Response regulators relay signals in bacteria, usually by way of phosphorylation. The target here was a response regulator from Bradyrhizobium, possibly just one domain of it, and the problem its site posed was one of mixed chemistry. One helix offers a greasy strip (Phe49, Leu50, Met53, Ala57, Leu60), but acids sit in and around it: Asp47, Asp48, Glu56, Asp61 and, on another helix, Glu75. A binder has to bury oil without stranding charge. Every structure and every outcome below was computed, not measured in a lab, so read all of it as prediction.

Target sequence: MMTQASMSESHELADPTDRSPDDKVAPAADEPNDHVDQSRAVLIVEDDFLIAMQAEAALLDAGFRVTGIATTAEEALTMAREQKPALAIMDIRLAGRRDGVEAAGDLFRELGLRCVFATAHDDLLTRTRAEPFAPLGWLSKPYTMASLTSVVRAALTRPA

The starting binder was a 73-residue, three-helix minibinder. Leu14 and Leu18 on helix 1, Met36 and Met43 on helix 2, and Phe59, Leu63 and Phe66 on helix 3 supplied the nonpolar contacts, while several arginines faced the target's acids.

Starting binder sequence: SELEERIERVAEELYEFLRRHDGRYDPRQPEMPYEMIVNQIEMYVRRGRMSAEEAIDRFERRLRRFLRRHARQ

In silico complex, binder last:
Amino acid sequence: MMTQASMSESHELADPTDRSPDDKVAPAADEPNDHVDQSRAVLIVEDDFLIAMQAEAALLDAGFRVTGIATTAEEALTMAREQKPALAIMDIRLAGRRDGVEAAGDLFRELGLRCVFATAHDDLLTRTRAEPFAPLGWLSKPYTMASLTSVVRAALTRPA
Amino acid sequence: SELEERIERVAEELYEFLRRHDGRYDPRQPEMPYEMIVNQIEMYVRRGRMSAEEAIDRFERRLRRFLRRHARQ
Repeated sequence: MMTQASMSESHELADPTDRSPDDKVAPAADEPNDHVDQSRAVLIVEDDFLIAMQAEAALLDAGFRVTGIATTAEEALTMAREQKPALAIMDIRLAGRRDGVEAAGDLFRELGLRCVFATAHDDLLTRTRAEPFAPLGWLSKPYTMASLTSVVRAALTRPA
Repeated sequence: SELEERIERVAEELYEFLRRHDGRYDPRQPEMPYEMIVNQIEMYVRRGRMSAEEAIDRFERRLRRFLRRHARQ
């Protein structure tokens, strides 16, 4: 569109005070948001594609990073070894023979990785089975985007 | 637009998968996958700080991974 007035570009008598002797370090290079933030990295373990994509959307909207989406206990462990997320959102039902409590056990024993569990039923037996793996929280399905992000935020702000 | 056409093709692929391989899916709601994809792409662009092309590439990769895994079962 309109150039500006070149105000006098030539008249761009460049103000030399910020050019020559100054140590011009680009602020973006020093900003904390340039570092890799694993403390907000979340693995989703869910075997329903639509539910998994909705969960990912909610986490991204809330400012988290999603390292991957696994559908079986084995995939969850493989991805967690590689990506080292801060936590996993673990559906109790998964594809394959092993359920989410068994997957959480693998993650906890091998990697110290803890889970927020998602379940369609408030089942005391399931909670008892998961207790040895130090759950970070529980979500009742169907959950809202707000409840998912609230539980994840709470889980990630616990003292290290 | 070209982005919308690409999203439509990806949505058709997802819809066909769900209709054929997921007996729980309701065939009376064929637009739900499209709207879900649009929402996801918008989240990738807005919150994941990527271009629209990168966003749809990411979604397609995740979908194809899911499809391959399902086909092996």

This starting design was the first baseline. A mutation was carried forward only when its candidate replaced the baseline.

### Candidate 1: p.Met36Phe

Met36 sat on binder helix 2 and lay against the target's Leu50 and Met53. The mutation swapped a flexible nonpolar side chain for an aromatic one. The predicted outcome of p.Met36Phe was a large gain in binding to the target, and it became the new baseline. Phe36 kept both contacts and added the target's Gln54, although the binder's Gln40 lost its hydrogen bond to Glu56. The likely reason is that the broader aromatic ring covered more of this largely nonpolar patch.

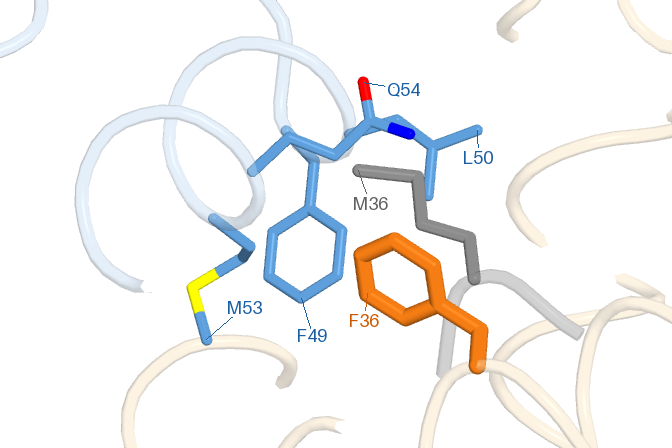
Close-up of p.Met36Phe with the target's Phe49, Leu50, Met53 and Gln54; the old side chain is gray, the new one orange and the target's residues blue. Dashes in these pictures mark polar contacts in a single prediction; the text goes by what most predictions agree on, which may be fewer bonds.

### Candidate 2: p.Leu14Val/p.Phe36Val/p.Phe59Met

Three nonpolar residues were exchanged for other nonpolar ones. Leu14 on helix 1 touched the target's Phe49, Phe36 covered Leu50, Met53 and Gln54, and Phe59 on helix 3 lay against Phe49 and Met53. The verdict on p.Leu14Val/p.Phe36Val/p.Phe59Met was much reduced predicted binding, so the baseline stayed. The model did not settle on a binding arrangement reliable enough for new contacts to be read. Less nonpolar bulk at the interface is a plausible cause, but the three mutations came together and none can be singled out.

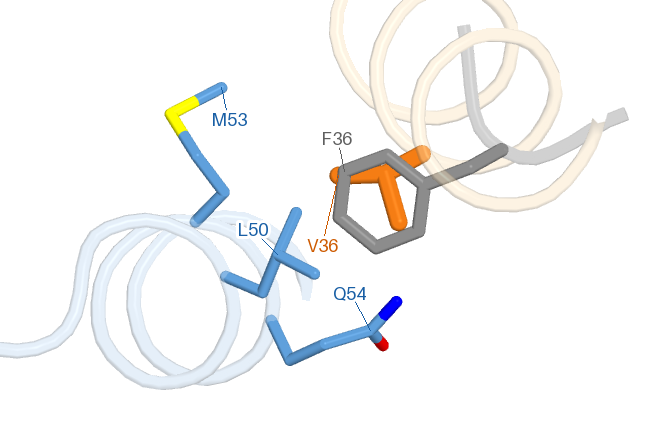
Close-up of p.Phe36Val with the target's Leu50, Met53 and Gln54.

### Candidate 3: p.Asp57Arg

Asp57 was on helix 3 and had no lasting contact with the target. The mutation reversed its charge. What p.Asp57Arg did, basically, was reduce predicted binding, and the baseline was kept. Arg57 made no lasting contact either, so the interface does not explain the result. An effect on the binder's own charge balance is possible, but nothing here demonstrates it.

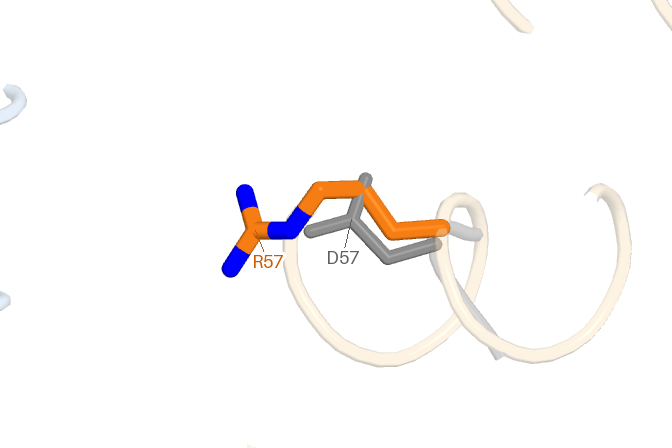
Close-up of p.Asp57Arg, with the old binder laid onto the new pose; no target residue is close enough to be drawn.

### Candidate 4: p.Glu53Ala

Glu53, also on helix 3, had no lasting target contact. Alanine removed its charge and most of its side chain. What was modeled in this case was p.Glu53Ala, and it appeared to impair binding to the target, so the baseline did not change. Ala53 touched nothing on the target. Elsewhere, the binder's Arg46 gained a salt bridge with Asp61, while Phe66 lost its contact with Ile69. Those changes pull in opposite directions, and the contacts do not say why the sum was negative.

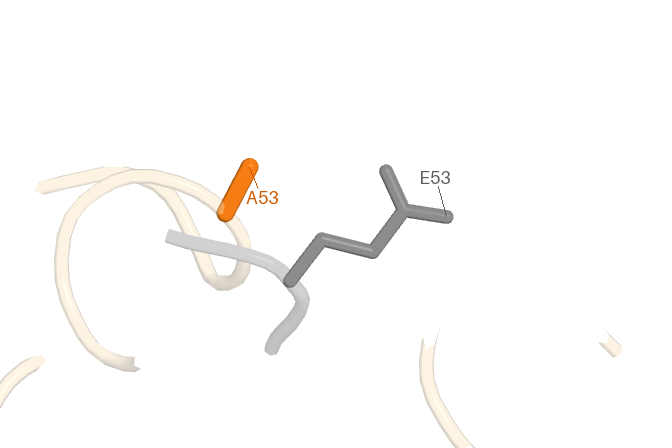
Close-up of p.Glu53Ala; no target residue is close enough to be drawn.

### Candidate 5: p.Arg62Tyr

Arg62 on helix 3 did two jobs: it lay along the target's Met53 and Ile69, and it formed a salt bridge with Glu56. Tyrosine offered an aromatic ring with no positive charge. Summary line: p.Arg62Tyr and binding to the target. Predicted direction: sharply downward. The baseline held. Tyr62 still touched Met53 and Ile69, but the salt bridge was gone and the binder sat differently, with Phe66 trading Ile69 for Asp48. The bulky ring may have suited this spot poorly, though the contacts alone do not settle it.

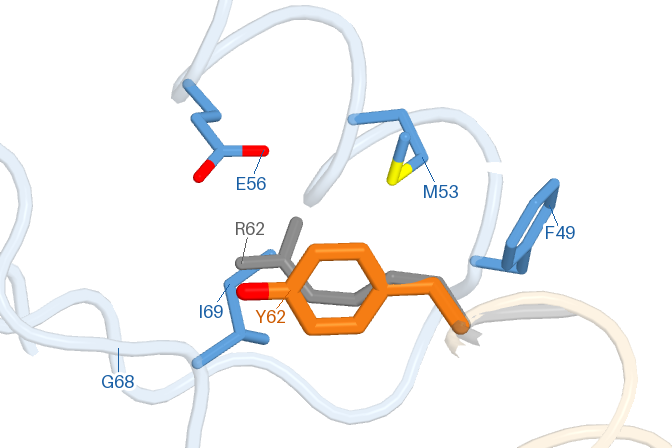
Close-up of p.Arg62Tyr with the target's Phe49, Met53, Glu56, Gly68 and Ile69, with the old binder laid onto the new pose.

### Candidate 6: p.Glu54Arg

Glu54 was another helix 3 residue with no lasting contact to the target, and here its charge was reversed. The predicted outcome of p.Glu54Arg was a loss of binding to the target, which left the baseline in place. Arg54 did find a partner, a salt bridge with the target's Asp23. But the binder shifted, and Arg65 lost the hydrogen bond its side chain had made to the backbone of Ile69. A new charge pair evidently did not make up for whatever the shift cost.

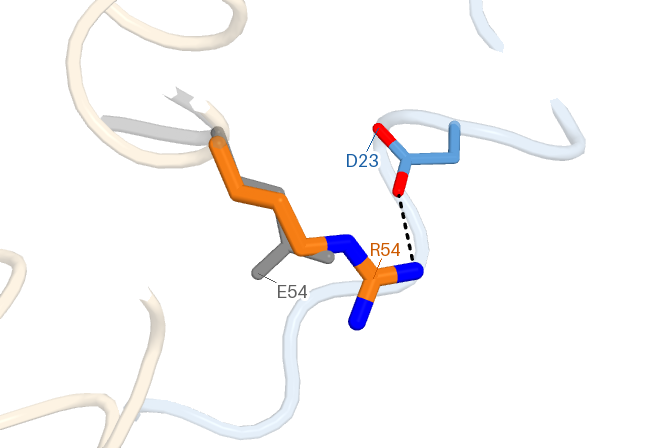
Close-up of p.Glu54Arg with the target's Asp23, with the old binder laid onto the new pose.

### Candidate 7: p.Arg46Asn/p.Leu63Met/p.Arg69Lys

Arg46 on helix 2 made only marginal contact with the target's Asp61. On helix 3, Leu63 lay against Phe49, and Arg69 combined a hydrogen bond and side-chain contact at Thr71 with a salt bridge to Glu75. The verdict on p.Arg46Asn/p.Leu63Met/p.Arg69Lys was much reduced predicted binding, and none of the three was kept. After a shift in the pose, none of the new residues held a lasting contact, and Arg65 lost its hydrogen bond to the backbone of Ile69. Lysine keeps arginine's charge but has fewer groups for hydrogen bonding, which may have mattered at position 69. The shares of the three mutations cannot be separated.

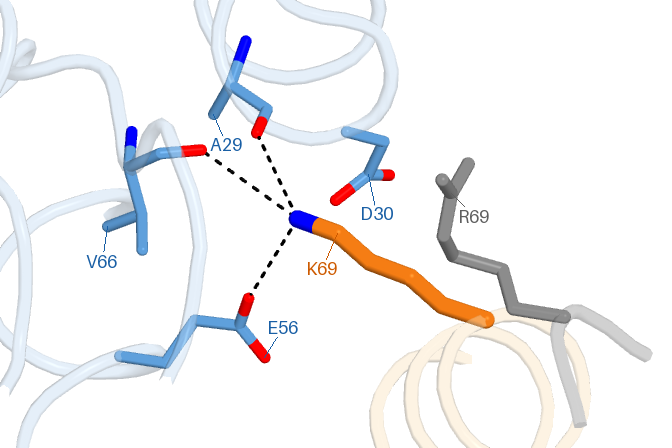
Close-up of p.Arg69Lys with the target's Ala29, Asp30, Glu56 and Val66, with the old binder laid onto the new pose.

### Candidate 8: p.Met43Arg

Met43 on helix 2 lay against the target's Ala57 and Asp61, one small nonpolar residue and one acid. Arginine brought length and a positive charge. What p.Met43Arg did, basically, was cut predicted binding heavily, so methionine stayed in the baseline. Despite the nearby acid, Arg43 held no lasting contact. The binder moved, and Gln40, Tyr44 and Arg47 lost contacts with Met53, Leu60 and Asp61 respectively. The likely reason is that a long charged side chain was a poor match for the nonpolar surface at Ala57.

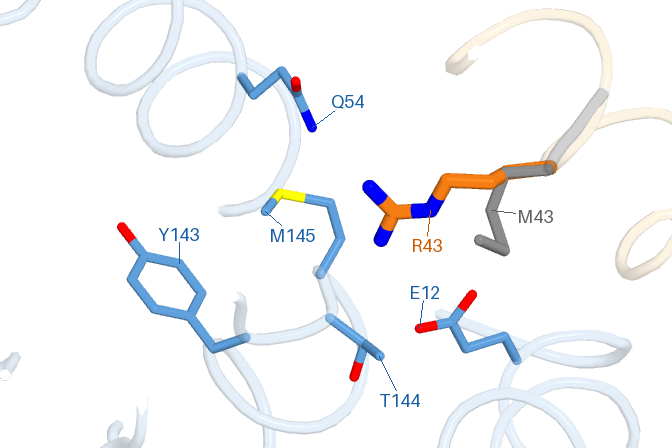
Close-up of p.Met43Arg with the target's Glu12, Gln54, Tyr143, Thr144 and Met145, with the old binder laid onto the new pose.

### Candidate 9: p.Met43Val

The same position was tried with a smaller, branched nonpolar residue. Met43 was still touching Ala57 and Asp61 in the baseline. What was modeled in this case was p.Met43Val, and it appeared to enhance binding to the target. It became the new baseline. Val43 kept both contacts and added Leu60, and with a shift in the pose Arg46 gained a salt bridge with Asp61. A compact nonpolar side chain probably suited the space beside Ala57 and Leu60.

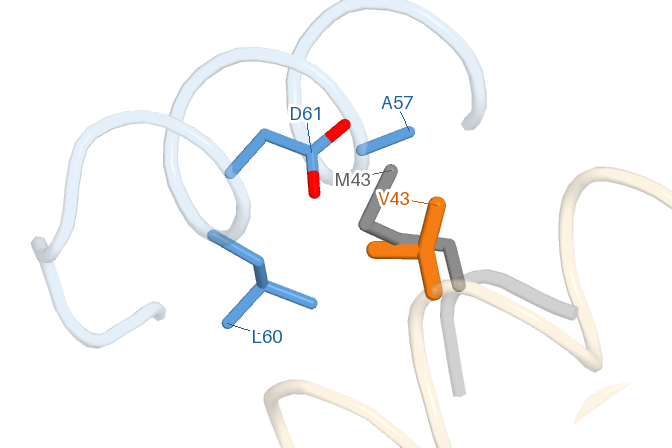
Close-up of p.Met43Val with the target's Ala57, Leu60 and Asp61.

### Candidate 10: p.Ile41Val/p.Ser51Thr/p.Arg62Met

Ile41 on helix 2 and Ser51 in a loop had no lasting target contacts. Arg62 was the residue that touched Met53 and Ile69 and paired with Glu56. Summary line: p.Ile41Val/p.Ser51Thr/p.Arg62Met and binding to the target. Predicted direction: upward. All three mutations entered the baseline. Val41 and Thr51 stayed clear of the target, while Met62 kept Met53 and Ile69 but gave up the salt bridge, and the pose shifted. So losing that salt bridge did not rule out a better prediction. A flexible nonpolar side chain plausibly suited Met53 and Ile69, but the gain belongs to the set.

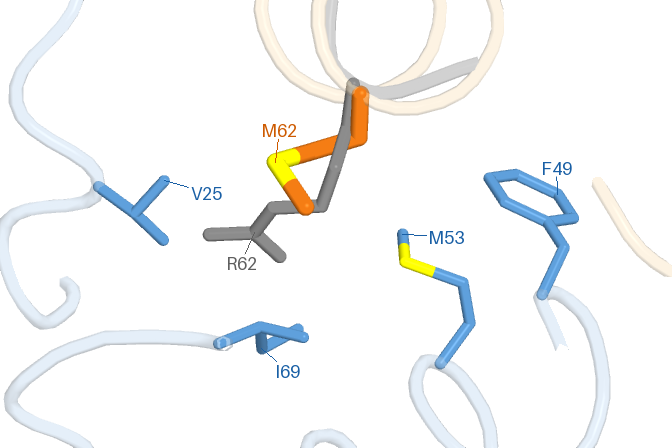
Close-up of p.Arg62Met with the target's Val25, Phe49, Met53 and Ile69, with the old binder laid onto the new pose.

### Candidate 11: p.Phe36Ser

Phe36 covered the target's Leu50, Met53 and Gln54. Serine is small and polar. The predicted outcome of p.Phe36Ser was a large loss of binding to the target, and phenylalanine stayed. Ser36 kept only a marginal contact with Leu50, the pose shifted, and Val43 lost its contact with Asp61. The likely reason is size and polarity: serine could not cover the nonpolar surface that the ring had covered.

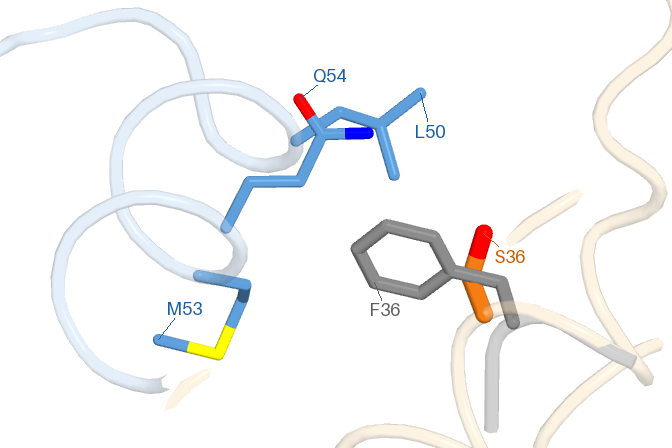
Close-up of p.Phe36Ser with the target's Leu50, Met53 and Gln54.

### Candidate 12: p.Glu42Arg

Glu42 on helix 2 had no lasting contact with the target, and the mutation reversed its charge. The verdict on p.Glu42Arg was essentially unchanged predicted binding, so it was not carried forward. Arg42 made no lasting contact either. The pose shifted and Arg69 gained contact with Thr71, but with no visible benefit overall. Position 42 seemed tolerant, as might be expected of a residue not engaged with the target.

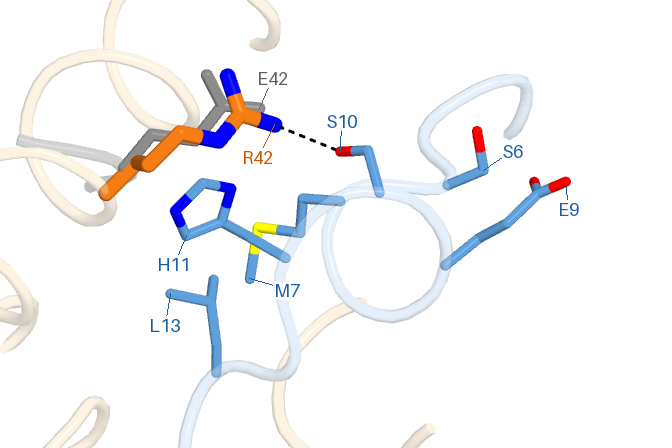
Close-up of p.Glu42Arg with the target's Ser6, Met7, Glu9, Ser10, His11 and Leu13.

### Candidate 13: p.Leu3Ile/p.Glu42Arg/p.Gly48Leu

Here p.Glu42Arg returned with two companions. Leu3 on helix 1, Glu42 and Gly48 on helix 2 all lacked lasting target contacts in the baseline. What p.Leu3Ile/p.Glu42Arg/p.Gly48Leu did, basically, was boost predicted binding, and all three mutations became part of the baseline. Leu48 now lay against the target's Leu60. Gln40 gained a hydrogen bond to Glu56, Met62 reached Phe49, and Arg69 touched Thr71. The new nonpolar contact at Leu60 is an appealing explanation, but p.Gly48Leu was never tested alone. All that can be said is that p.Glu42Arg by itself had made no real difference.

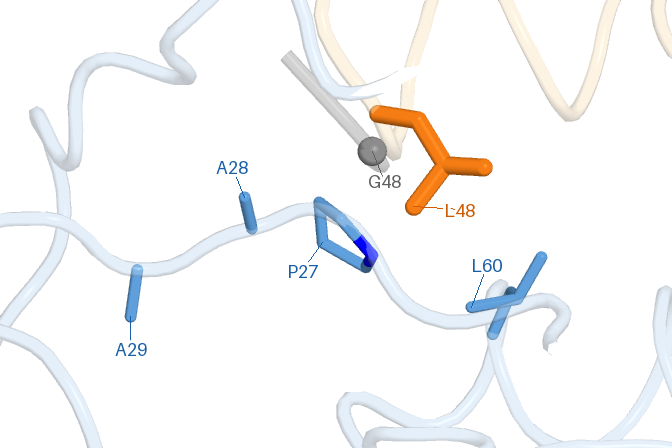
Close-up of p.Gly48Leu with the target's Pro27, Ala28, Ala29 and Leu60.

### Candidate 14: p.Leu14Val/p.Leu18Lys/p.Asp22Thr

Leu14 touched the target's Phe49 and Leu18 touched Leu50, both from helix 1. Asp22, in the loop that follows, sat close to Asp48, an unfavorable pairing of like charges. What was modeled in this case was p.Leu14Val/p.Leu18Lys/p.Asp22Thr, and it appeared to impair binding to the target. The baseline stayed. None of the new residues held a lasting contact, the pose shifted, and Arg24 lost its salt bridge with Asp48. Relieving the like-charge clash did not rescue the set. Lost nonpolar contact along helix 1 is a reasonable suspect, but the mutations were not separated.

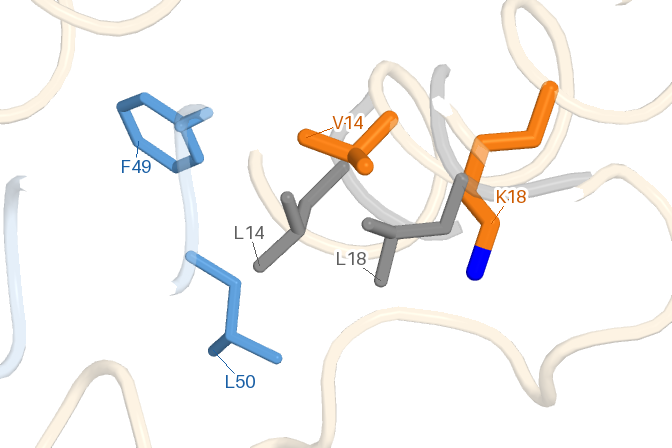
Close-up of p.Leu14Val and p.Leu18Lys with the target's Phe49 and Leu50.

### Candidate 15: p.Glu54Arg

This charge reversal was tried again, now on the improved baseline. Glu54 still had no lasting target contact. Summary line: p.Glu54Arg and binding to the target. Predicted direction: sharply downward. The baseline kept its glutamate. This time Arg54 found no lasting partner. In the shifted pose, the binder's Gln40 gained a hydrogen bond to the target's Gln54, and Tyr44 touched Met53 and Ala57. Against that, Phe17 lost Phe49, and Phe36 lost both Leu50 and Met53. The loss of those nonpolar contacts fits the result, though why position 54 triggers the shift is unclear.

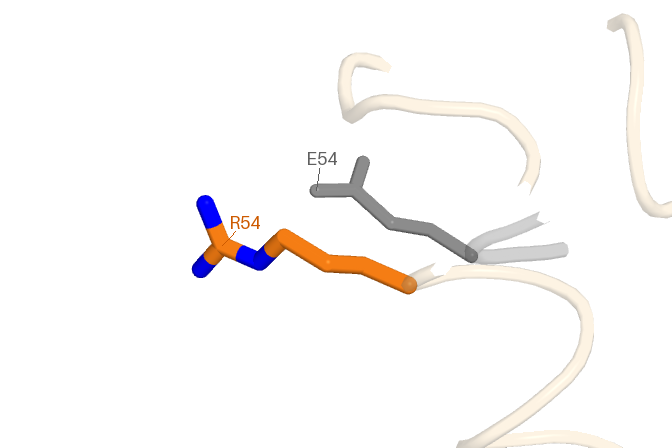
Close-up of p.Glu54Arg, with the old binder laid onto the new pose; no target residue is close enough to be drawn.

### Candidate 16: p.Leu18Asn

Leu18 on helix 1 lay against the target's Leu50. Asparagine is polar and somewhat similar in size. The predicted outcome of p.Leu18Asn was a loss of binding to the target, so leucine was retained. Asn18 made only marginal contact with Leu50. The pose shifted, Leu14 picked up a contact with Leu50, and Asp22 was no longer crowded against Asp48. Neither change was enough to compensate. The likely reason is that a polar amide was a poor partner for a leucine side chain.

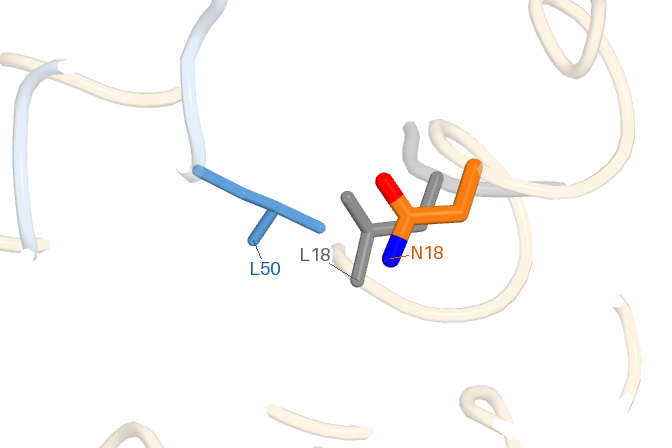
Close-up of p.Leu18Asn with the target's Leu50.

### Candidate 17: p.Glu12Leu

Glu12 on helix 1 had no lasting target contact, and the mutation replaced a charged residue with a nonpolar one. The verdict on p.Glu12Leu was practically unchanged predicted binding, and it was not carried forward. The pose shifted, but Leu12 made no lasting contact with the target. A nonpolar side chain has little to offer the interface if it does not reach it, which probably accounts for the flat result.

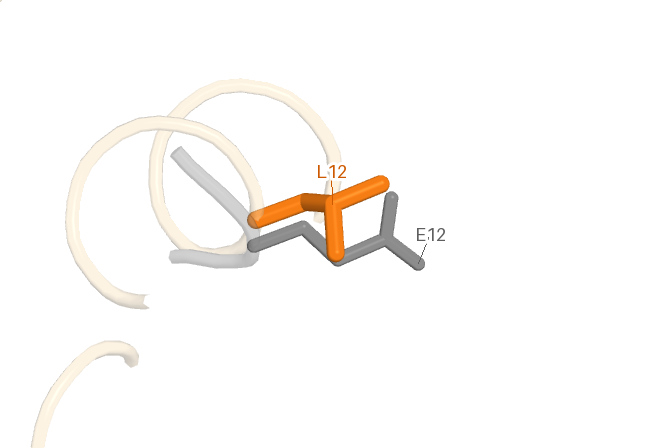
Close-up of p.Glu12Leu; no target residue is close enough to be drawn.

### Candidate 18: p.Leu18Ile/p.Arg58Ile/p.Phe66Leu

Leu18 touched the target's Leu50, and Arg58 on helix 3 formed a salt bridge with Glu56. Phe66, also on helix 3, reached Asp47, Asp48, Phe49, Ile69 and Thr71. What p.Leu18Ile/p.Arg58Ile/p.Phe66Leu did, basically, was reduce predicted binding severely, leaving the baseline as it was. No binding arrangement was modeled reliably enough to read new contacts. Removing a charge partner for Glu56 and a broad aromatic ring could each have hurt, but the combination does not show which mattered.

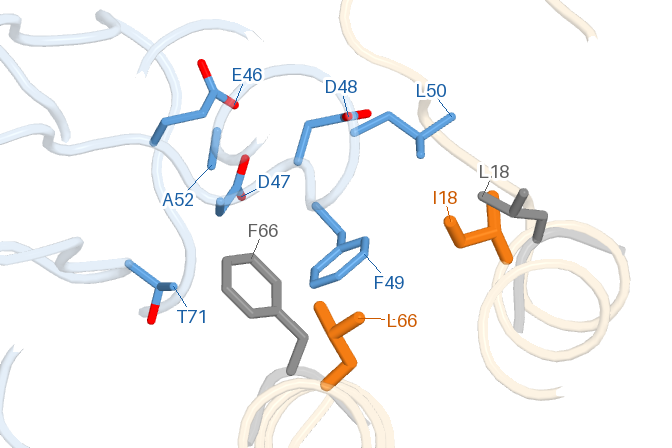
Close-up of p.Phe66Leu and p.Leu18Ile with the target's Glu46, Asp47, Asp48, Phe49, Leu50, Ala52 and Thr71, with the variant laid onto the earlier design's pose.

### Candidate 19: p.Leu14Met/p.Val43Ser/p.Leu63Phe

Leu14 and Leu63 both lay against the target's Phe49, from helices 1 and 3, while Val43 touched Ala57, Leu60 and Asp61. What was modeled in this case was p.Leu14Met/p.Val43Ser/p.Leu63Phe, and it appeared to impair binding to the target. The baseline stayed. Met14 and Phe63 still touched Phe49. Ser43 kept Ala57 and gained a hydrogen bond to Asp61, but lost Leu60. In the shifted pose, Phe17 and Met62 lost Phe49, and Arg46 lost its salt bridge with Asp61. Serine's poorer nonpolar cover may have contributed, but the three mutations cannot be told apart.

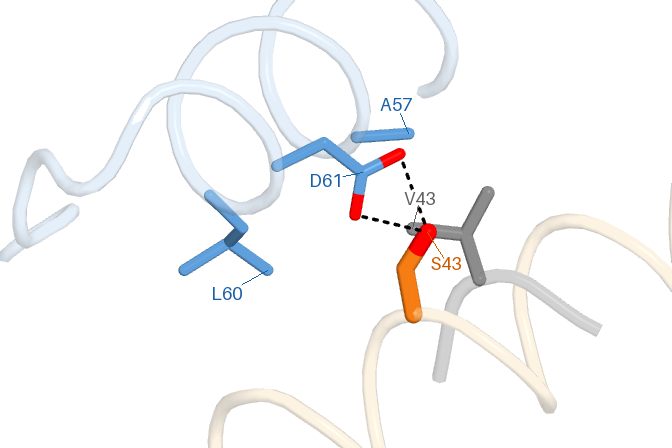
Close-up of p.Val43Ser with the target's Ala57, Leu60 and Asp61.

### Where the baseline ended up

The best design overall was candidate 13, which carried p.Leu3Ile, p.Met36Phe, p.Ile41Val, p.Glu42Arg, p.Met43Val, p.Gly48Leu, p.Ser51Thr and p.Arg62Met. Its predicted binding was far better than that of the starting design.

Final binder sequence: SEIEERIERVAEELYEFLRRHDGRYDPRQPEMPYEFIVNQVRVYVRRLRMTAEEAIDRFERMLRRFLRRHARQ

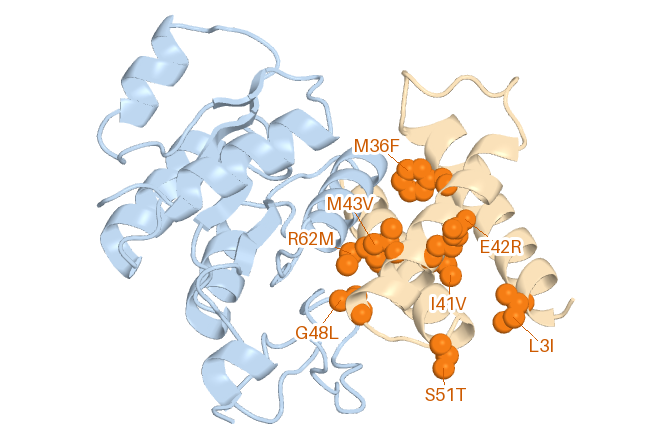
The whole final complex, with the target in pale blue, the binder in pale orange and the side chains that differ from the start as orange spheres.

### What this target wants from a binder

The predictions favor a nonpolar core facing the Phe49 to Leu60 helix, with positive charge placed around it. Position 36 gave the clearest lesson: phenylalanine against Leu50 and Met53 beat methionine, and serine there was costly. Position 43 favored a compact nonpolar residue beside Ala57 and Leu60. Valine beat methionine, arginine did badly, and serine fared poorly as part of a set.

On helix 1, position 18 favored leucine against Leu50. Asparagine alone weakened the prediction, and the sets containing lysine or isoleucine also did worse. Leucines 14 and 63, next to Phe49, are best left alone, although their replacements were only tried in company. The same caution covers Phe59 and Phe66. At position 62, tyrosine was poor, while methionine arrived in a set that improved the prediction. Leucine at 48, which reached Leu60, also came in a winning set but has not been isolated.

For the acids, the final model paired Arg24 with Asp48, Arg58 with Glu56, Arg46 and Arg47 with Asp61, and Arg65 and Arg69 with Glu75. Keeping these arginines is sensible, but no single mutation tested any of them. Arg62 shows that a salt bridge here can be expendable.

What to avoid, on these predictions, is polar or charged side chains in the nonpolar strip, and casual charge changes on helix 3 away from the interface. Arginine at 54 hurt on two different baselines, and p.Asp57Arg and p.Glu53Ala also hurt, for reasons the contacts do not reveal. Positions 12 and 42 looked tolerant, so they are places to adjust other properties, not to look for tighter predicted binding.